# Antibody Fv replacements against methionine–tRNA ligase

The target is methionine–tRNA ligase.

Target sequence: MPLPEINLEDFQKIDLRVGEILAVERLEGTNKLLVLQVNLGDEERTLVAGLAPYYSPEEMVGKKIIVLANLKPANIRGIKSQGMLLAADDGQGTVSFLTLNRDMPPGSKVR

Starting Fv, numbered sequentially along each chain: VH: QVQLQQSGAELSKPGASVKMSCKASGYTSPIQQFHWIKQRPGQGLEWIGYILAYSGQTEYNQNFKDKATLTADKSSSTAYMELSSLTSEDSAVYYCARLKHSLDYWGQGTTLTVSS VL: DIQLTQSPSSLAVSAGDNVTMSCKSSQSLKERFDDANSLAWYQQKPGQSPKLLIYWGYTRYSGVPDRFTGSGSGTDFTLTISRVQVEDLAIYYCHQAYGTNTFGGGTKLEIK

In silico complex, binder last:
Amino acid sequence: MPLPEINLEDFQKIDLRVGEILAVERLEGTNKLLVLQVNLGDEERTLVAGLAPYYSPEEMVGKKIIVLANLKPANIRGIKSQGMLLAADDGQGTVSFLTLNRDMPPGSKVR
Amino acid sequence: QVQLQQSGAELSKPGASVKMSCKASGYTSPIQQFHWIKQRPGQGLEWIGYILAYSGQTEYNQNFKDKATLTADKSSSTAYMELSSLTSEDSAVYYCARLKHSLDYWGQGTTLTVSS
Amino acid sequence: DIQLTQSPSSLAVSAGDNVTMSCKSSQSLKERFDDANSLAWYQQKPGQSPKLLIYWGYTRYSGVPDRFTGSGSGTDFTLTISRVQVEDLAIYYCHQAYGTNTFGGGTKLEIK
Repeated sequence: MPLPEINLEDFQKIDLRVGEILAVERLEGTNKLLVLQVNLGDEERTLVAGLAPYYSPEEMVGKKIIVLANLKPANIRGIKSQGMLLAADDGQGTVSFLTLNRDMPPGSKVR
Repeated sequence: QVQLQQSGAELSKPGASVKMSCKASGYTSPIQQFHWIKQRPGQGLEWIGYILAYSGQTEYNQNFKDKATLTADKSSSTAYMELSSLTSEDSAVYYCARLKHSLDYWGQGTTLTVSS
Repeated sequence: DIQLTQSPSSLAVSAGDNVTMSCKSSQSLKERFDDANSLAWYQQKPGQSPKLLIYWGYTRYSGVPDRFTGSGSGTDFTLTISRVQVEDLAIYYCHQAYGTNTFGGGTKLEIK
């Protein structure tokens, strides 16, 4: 079943921004969690993402990502995560985070 | 090998402010989350708040949001807590602790005595 | 706010006894992304800083003897100490990091 339709106004409540990954660390003792330091232009944030099975920290540093910036913060294993990295999931064990086909500055709005 | 060295004991008067420090050494993680915990004599542990040193992001226990101010200097791996408008209720040992799995590493504590 | 209620507030046992103490949470501490619970146990001996014993509900911290066991899930958590030794004299605190952090009130263990 597809999700119900939404109005444009509902989508406009979502604050999506370009982020730049500054640092990445595996959360030791977990199978899936990476802790990210992310530049959003005028601020830096900590995000926790379930990307450890798919990405090494080394390959992620410097990459541009798409961040849901107005998600309510969540504590994940005691670490406050201030937003969410967007990723595609094929349902078959492959996950790929979203990026830009042409470079944009951190903090750029996504619409 | 991670060590948290807290600043020395403080003797203060009511109404004053005090700023104490917590310096981490032996640290290898690029992301640092420092917690502060209060313990009055003969009492339990009371969580004050934390700061993420890289971002400056904080969260406070509601009871301390007008009492404590957390700051950090990521270049020196040092977290600071300032307590304002001191009263005798603020006399306590104050611990810093660092998150890894939970509060894995604790400082030795800073004793604050507020006397009239 | 998430409240943690520890019981009993104190207990006295003989060396060699097994002891159990409880930590009950006002709401579930189960992590959204896996089966872990954001609950930890700390030991504080007289005159010392607290020390981490158990994290994520039941994972024993490095160097902690295997006679210390964490169990439970959701809202009800237990710390068990097998064959209690004299050096286990301490106050034991539970702590949650699921939300705004809180500590339980502590359980004082005495060796008679």

All structures and binding effects described here are computed predictions, not experimental measurements.

## Trial 1: heavy-chain P30I, light-chain R32S

Heavy-chain Pro30, in CDR-H1, rests against target Ala23 and Glu25, while light-chain Arg32, in CDR-L1, has no stable contact. With both replaced, predicted affinity is much higher, and this design becomes the incumbent.

Ile30 extends the contact to target Val24, Val35 and Leu36, and its backbone hydrogen-bonds to Glu25. Isoleucine offers a branched hydrophobic side chain and the backbone NH that proline lacks, both plausibly suited to these strands. Ser32 makes no lasting contact, although its contribution is not isolated.

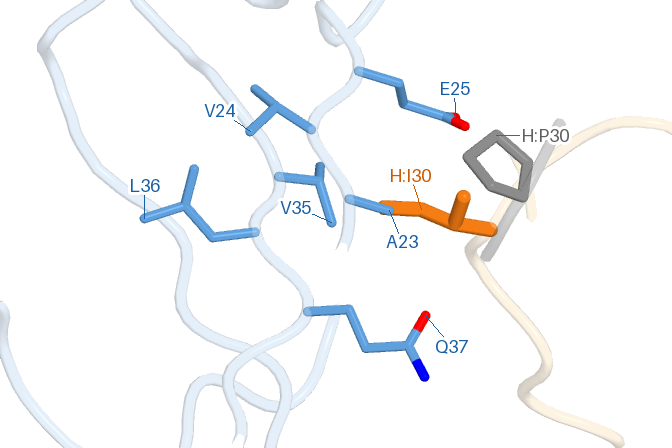
Heavy-chain P30I beside target Ala23, Val24, Glu25 and Val35, with the old side chain gray, the new one orange and target residues blue. Dashes in these pictures mark polar contacts in a single prediction; the discussion ignores those that don't recur across predictions.

## Trial 2: heavy-chain K100R, light-chain D35G

Heavy-chain Lys100, in CDR-H3, forms a salt bridge with target Glu28; light-chain Asp35 has no consistent partner. Predicted affinity is essentially unchanged, so the incumbent stays. Arg100 preserves the bridge and Gly35 remains uninvolved, suggesting that either positive side chain serves Glu28.

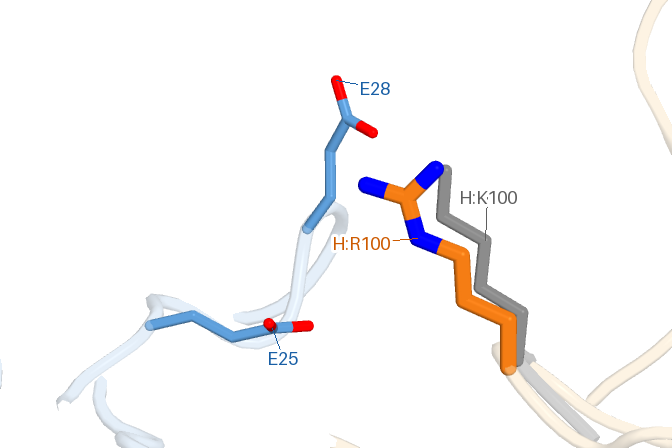
Heavy-chain K100R near target Glu25 and Glu28.

## Trial 3: light-chain E31Q and D34E

Light-chain Glu31 contacts target Ile76 and hydrogen-bonds to the Arg77 backbone, while light-chain Asp34 pairs with the charge of Arg77. The replacements lower predicted affinity. Glu34 keeps the salt bridge, but Gln31 bonds to the target Asn75 backbone instead, and heavy-chain Tyr54 loses contacts along target residues 44–46. A small shift in binding position may be responsible.

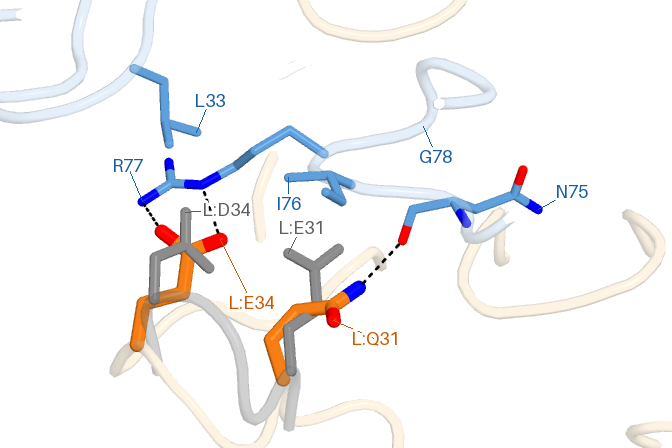
Light-chain E31Q and D34E near target Asn75, Ile76 and Arg77.

## Trial 4: heavy-chain I30S and I31S

Heavy-chain Ile30 covers the target patch around Ala23 and Val35, and neighboring Ile31 touches target Val35 and Ile79. Predicted affinity is far lower with two serines, and no reliable complex emerges. Removing so much hydrophobic surface probably leaves CDR-H1 without an anchor.

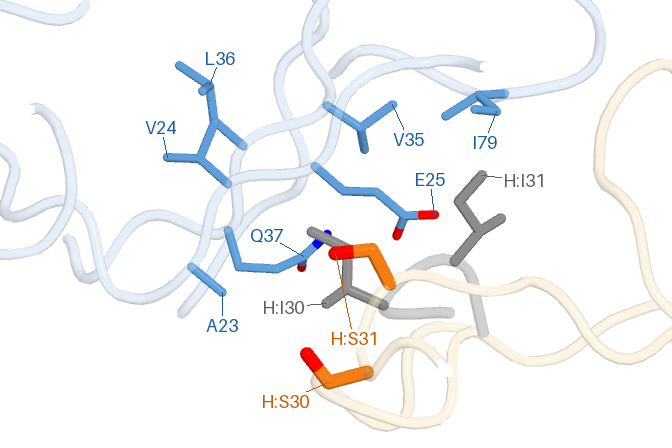
Heavy-chain I30S and I31S near target Ala23, Val35 and Ile79.

## Trial 5: heavy-chain L52V, S55L and L99M

In CDR-H2, heavy-chain Leu52 grazes target Lys80 and Gln82, and Ser55 grazes Glu44; heavy-chain Leu99 lies against target Gly78 and Ile79. This combination has lower predicted affinity. Leu55 reaches target Gln37, Glu44 and Arg45, but Val52 has no regular partner and Met99 retains only Gly78. Heavy-chain contacts with target Val35 and Lys80 also drop away, so the losses may outweigh the added packing.

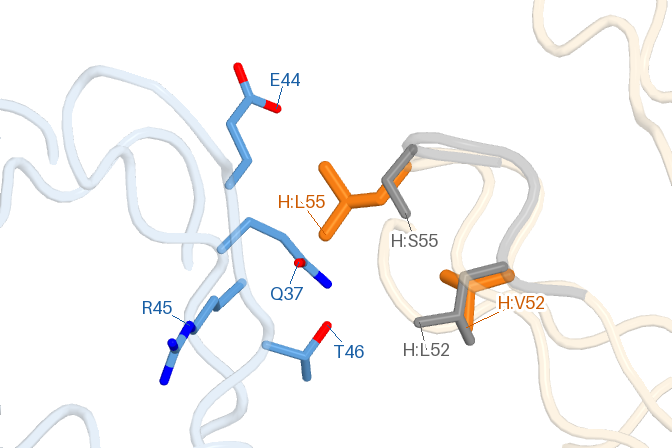
Heavy-chain S55L and L52V near target Gln37, Glu44 and Arg45, with the old binder overlaid on the new pose.

## Trial 6: heavy-chain K100L, light-chain Y98I

Heavy-chain Lys100 pairs with target Glu28, and light-chain Tyr98, in CDR-L3, only brushes target Asn75. Predicted affinity comes out lower. Leu100 meets target Ile79, and the Ile98 backbone hydrogen-bonds to Asn75, but the Glu28 bridge is gone. Since arginine was tolerated at position 100, losing the positive charge is a plausible cause.

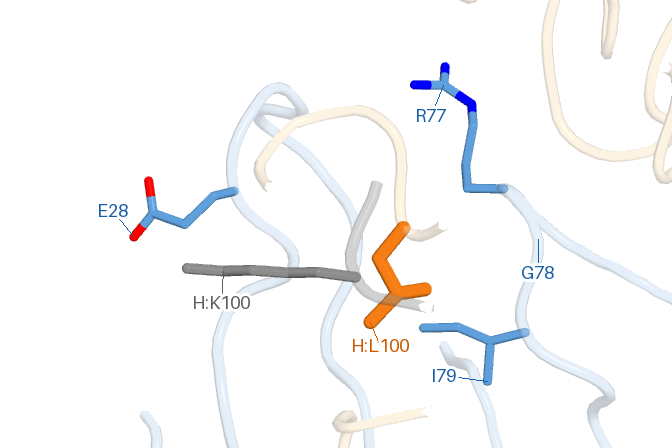
Heavy-chain K100L near target Glu28 and Ile79.

## Trial 7: heavy-chain I31S and S55N, light-chain Y98H

Heavy-chain Ile31 contacts target Val35 and Ile79. Heavy-chain Ser55 and light-chain Tyr98 sit at the margins of target Glu44 and Asn75, respectively. Predicted affinity is higher, and all three replacements enter the incumbent.

Ser31 still touches Val35. Asn55 and the heavy-chain Ile30 backbone hydrogen-bond to target Gln37, while the His98 backbone bonds to Asn75. These polar contacts may offset those lost at target Ile79, Lys80 and Glu44. Tolerance of Ser31 also points to I30S as the likelier problem in trial 4.

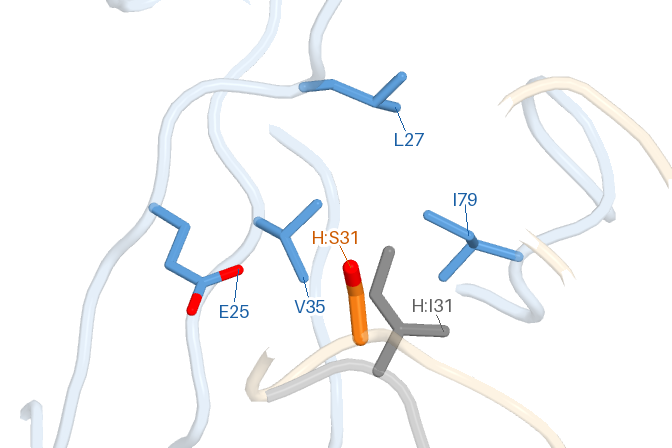
Heavy-chain I31S near target Val35 and Ile79.

## Trial 8: light-chain E31V, A36Y and W56Q

Light-chain Glu31 engages target Ile76 and Arg77, light-chain Ala36 touches Arg77, and Trp56 in CDR-L2 spans target Leu27, Gly29, Thr30 and Arg77. Predicted affinity is much lower. Val31 disengages, and Tyr36 and Gln56 contact only Arg77. Glutamine probably cannot substitute for the broad tryptophan ring, though the other replacements may contribute.

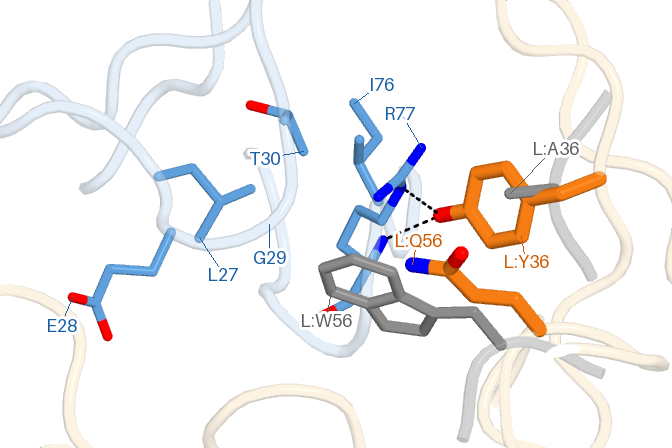
Light-chain W56Q and A36Y near target Leu27, Gly29, Thr30 and Arg77.

## Trial 9: light-chain E31D and G99P

Light-chain Glu31 contacts target Ile76 and Arg77, and the light-chain Gly99 backbone hydrogen-bonds to target Asn75. The pair gives far lower predicted affinity. Asp31 only skims the target, while Pro99 touches Asn75 without that bond, and light-chain His98 loses its own. Proline's rigidity may distort CDR-L3, but its effect is not separated from that of Asp31.

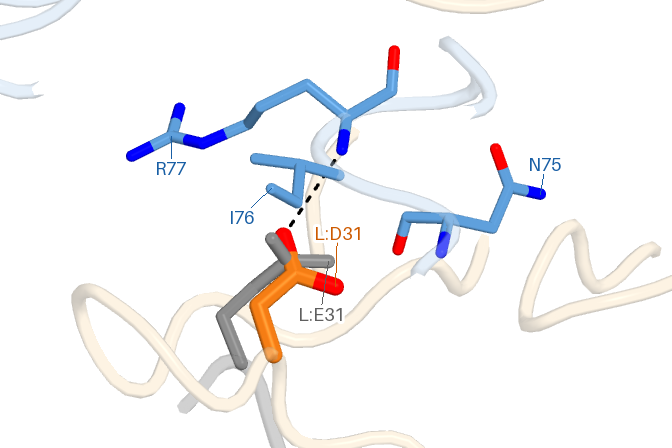
Light-chain E31D near target Asn75, Ile76 and Arg77.

## Trial 10: heavy-chain Y54M, light-chain D34W

Heavy-chain Tyr54 rests on target Gln37, and light-chain Asp34 forms its salt bridge with target Arg77. Predicted affinity falls sharply. Met54 keeps the Gln37 contact. Trp34 gives up the bridge and lies against target Leu33, Gly50 and Ile76, while light-chain Phe33 loses Ile76. The new ring may compete with its neighbor for the same surface.

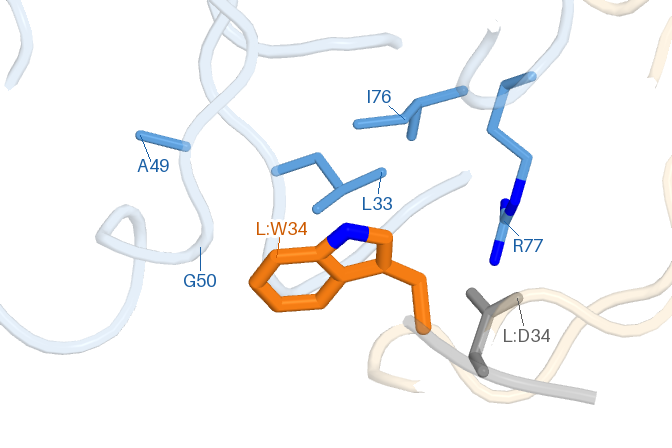
Light-chain D34W near target Leu33, Gly50, Ile76 and Arg77.

## Trial 11: heavy-chain I30K and N55G, light-chain E31L

Heavy-chain Ile30 contacts target Ala23, Val24, Glu25 and Gln37; heavy-chain Asn55 bonds to Gln37; light-chain Glu31 engages target Ile76 and Arg77. Here predicted affinity is far lower, and the binder cannot be placed reliably. Lysine may suit the partly hydrophobic patch poorly, but all three replacements disturb existing contacts.

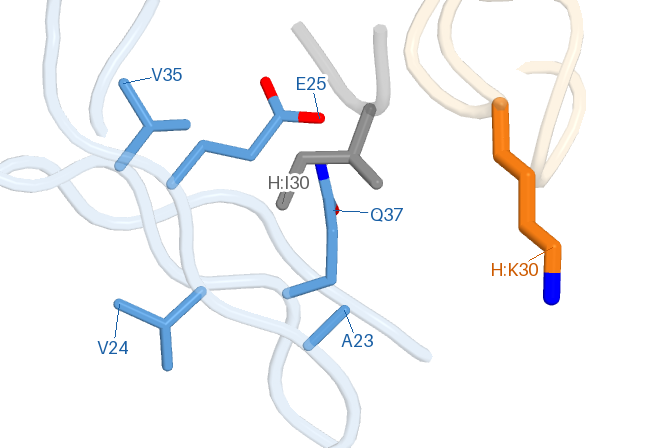
Heavy-chain I30K overlaid on the earlier pose, near target Ala23, Glu25 and Gln37.

## Trial 12: heavy-chain I30T and Y50I

Heavy-chain Ile30 sits on the target strands at Ala23–Glu25 and Gln37, whereas heavy-chain Tyr50 just reaches target Lys80. The result is much lower predicted affinity and an uncertain binding position. Threonine keeps the branching but is smaller and more polar, which may weaken the anchor. Losing Tyr50 could also matter.

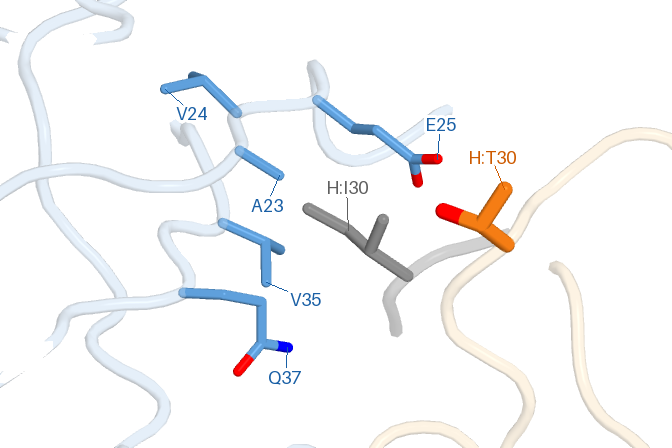
Heavy-chain I30T overlaid on the earlier pose, near target Ala23, Val24 and Glu25.

## Trial 13: heavy-chain Y50T, light-chain S38R

Heavy-chain Tyr50 has marginal contact with target Lys80, as does light-chain Ser38 with target Arg77 and Gly78. Predicted affinity is far lower, with no dependable arrangement of the complex. Such light contacts do not explain the loss. Arg38 may crowd or repel Arg77, and Tyr50 may support the antibody's own loops.

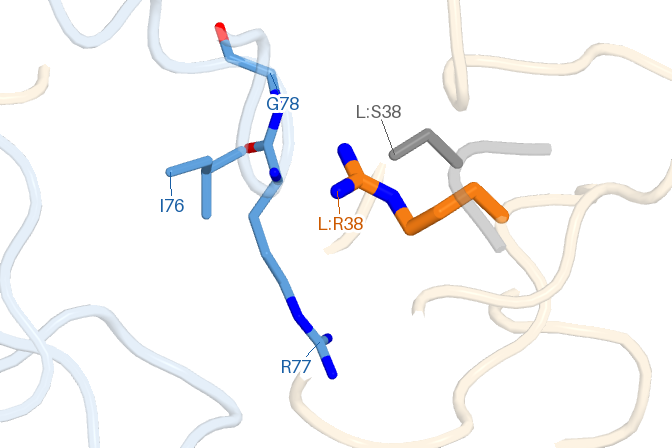
Light-chain S38R near target Ile76, Arg77 and Gly78.

## Trial 14: light-chain S38R and A97L

Light-chain Ser38 borders target Arg77 and Gly78, and the light-chain Ala97 backbone bonds to target Asn75. Lower predicted affinity follows. Arg38 bonds to the Asn75 backbone and Leu97 meets Gly78, but light-chain Glu31 loses its packing and heavy-chain Lys100 its salt bridge. The added bulk may displace the target loop. Because a complex forms with Arg38 here, Y50T probably contributed in trial 13.

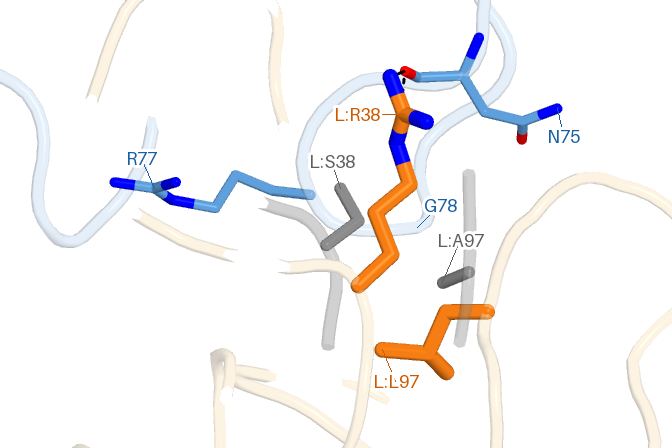
Light-chain A97L and S38R near target Asn75, Arg77 and Gly78.

## Trial 15: light-chain F33W and W56Q

Light-chain Phe33 touches target Ile76, and light-chain Trp56 covers target Leu27, Gly29, Thr30 and Arg77. Predicted affinity is lower than the incumbent's. Trp33 adds target Leu33, Ala49 and Gly50, but Gln56 again retains only Arg77. As in trial 8, uncovering the target's Leu27–Thr30 loop is a likely cost.

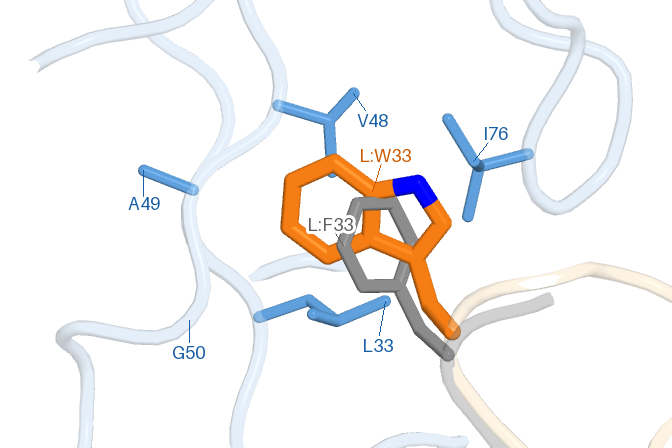
Light-chain F33W near target Leu33, Ala49, Gly50 and Ile76.

## Trial 16: heavy-chain Q57D, light-chain G99Y

Heavy-chain Gln57 brushes target Lys80 and Gln82, and the light-chain Gly99 backbone bonds to target Asn75. Predicted affinity holds about level, leaving the incumbent in place. Asp57 and Tyr99 make only faint contact. Light-chain residues 98 and 99 both lose their Asn75 bonds, while light-chain Glu31 gains a salt bridge to target Arg77. Those bonds thus appear replaceable, and their loss alone is unlikely to explain trial 9.

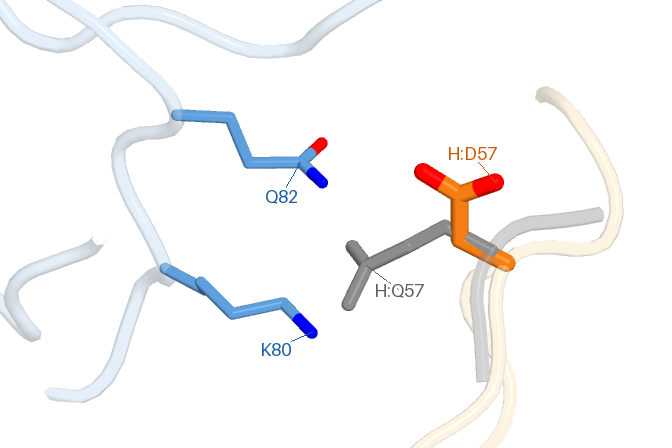
Heavy-chain Q57D near target Lys80 and Gln82.

## Trial 17: light-chain E31N and S38T

Light-chain Glu31 contacts target Ile76 and Arg77, and light-chain Ser38 grazes Arg77 and Gly78. The replacements yield higher predicted affinity and join the incumbent. Asn31 makes only light contact, but Thr38 settles against Arg77 and light-chain Phe33 gains target Ala49. Threonine's extra methyl group may fill a small gap, although neither replacement is tested alone.

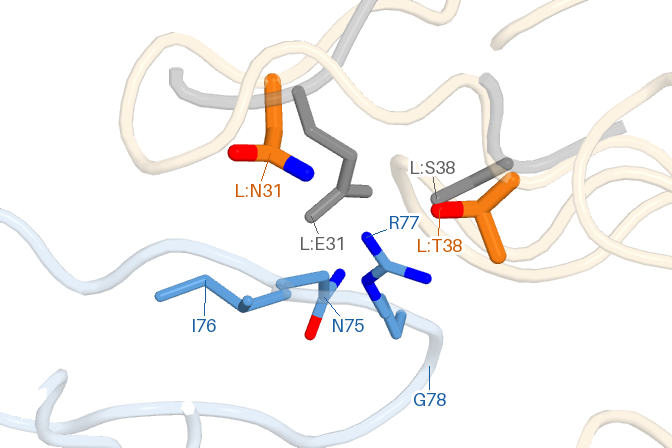
Light-chain E31N and S38T near target Asn75, Ile76, Arg77 and Gly78.

## Trial 18: heavy-chain S29E, light-chain H98P

Heavy-chain Ser29 hydrogen-bonds to target Glu25, and the light-chain His98 backbone bonds to target Asn75. Predicted affinity is much lower. Glu29 places a negative charge beside Glu25, Pro98 trades the Asn75 bond for contact with target Arg77, and light-chain Trp56 loses target Leu27 and Thr30. Charge repulsion and a constrained CDR-L3 may both contribute.

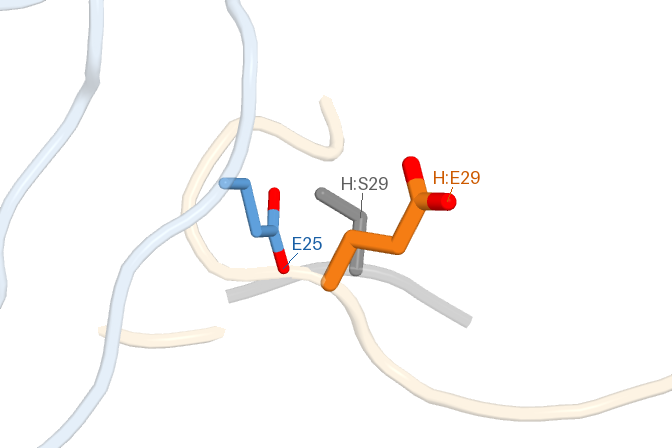
Heavy-chain S29E beside target Glu25.

## The final design

The best design comes from trial 17 and carries heavy-chain P30I, I31S and S55N with light-chain E31N, R32S, S38T and Y98H. Its predicted affinity is far higher than that of the starting Fv, and its interface is modelled with confidence.

Final sequence: VH: QVQLQQSGAELSKPGASVKMSCKASGYTSISQQFHWIKQRPGQGLEWIGYILAYNGQTEYNQNFKDKATLTADKSSSTAYMELSSLTSEDSAVYYCARLKHSLDYWGQGTTLTVSS VL: DIQLTQSPSSLAVSAGDNVTMSCKSSQSLKNSFDDANTLAWYQQKPGQSPKLLIYWGYTRYSGVPDRFTGSGSGTDFTLTISRVQVEDLAIYYCHQAHGTNTFGGGTKLEIK

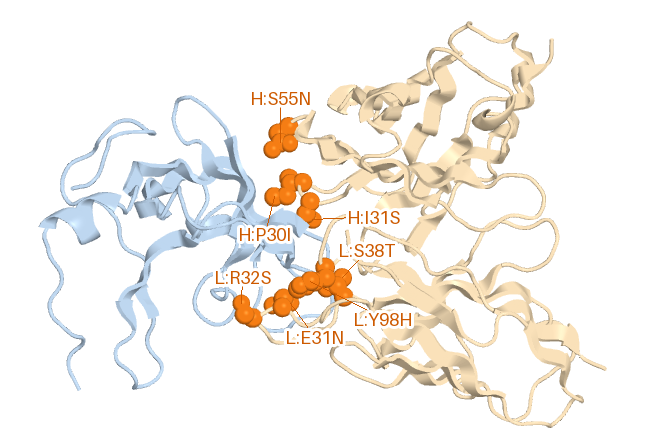
The final complex, with the target pale blue, the binder pale orange and side chains that differ from the start as orange spheres.

## What the predictions favor

On the heavy chain, the predictions favor a branched hydrophobic residue, Ile30, against target Ala23–Glu25 and Gln37, with its backbone available for hydrogen bonding. Ser29 supplies an uncharged partner for target Glu25, Gln33 bonds to the target Gly78 backbone, and Tyr54 rests on Gln37. Target Glu28 is best met by lysine or arginine at position 100.

On the light chain, they favor surrounding target Arg77 with acidic Asp34, compact Ala36 and Thr38, and the large ring of Trp56, which also covers target Leu27, Gly29 and Thr30. Aromatic Phe33 suits target Leu33, Ala49 and Ile76, and the His98 backbone meets target Asn75.

Most evidence comes from combined replacements, so individual cautions are inferences. The predictions argue against polar or charged residues at heavy-chain 30, an acid at heavy-chain 29, and removal of heavy-chain Tyr50 or the charge at 100. On the light chain, they disfavor losing Asp34 or Trp56, arginine at 38, and proline at 98 or 99.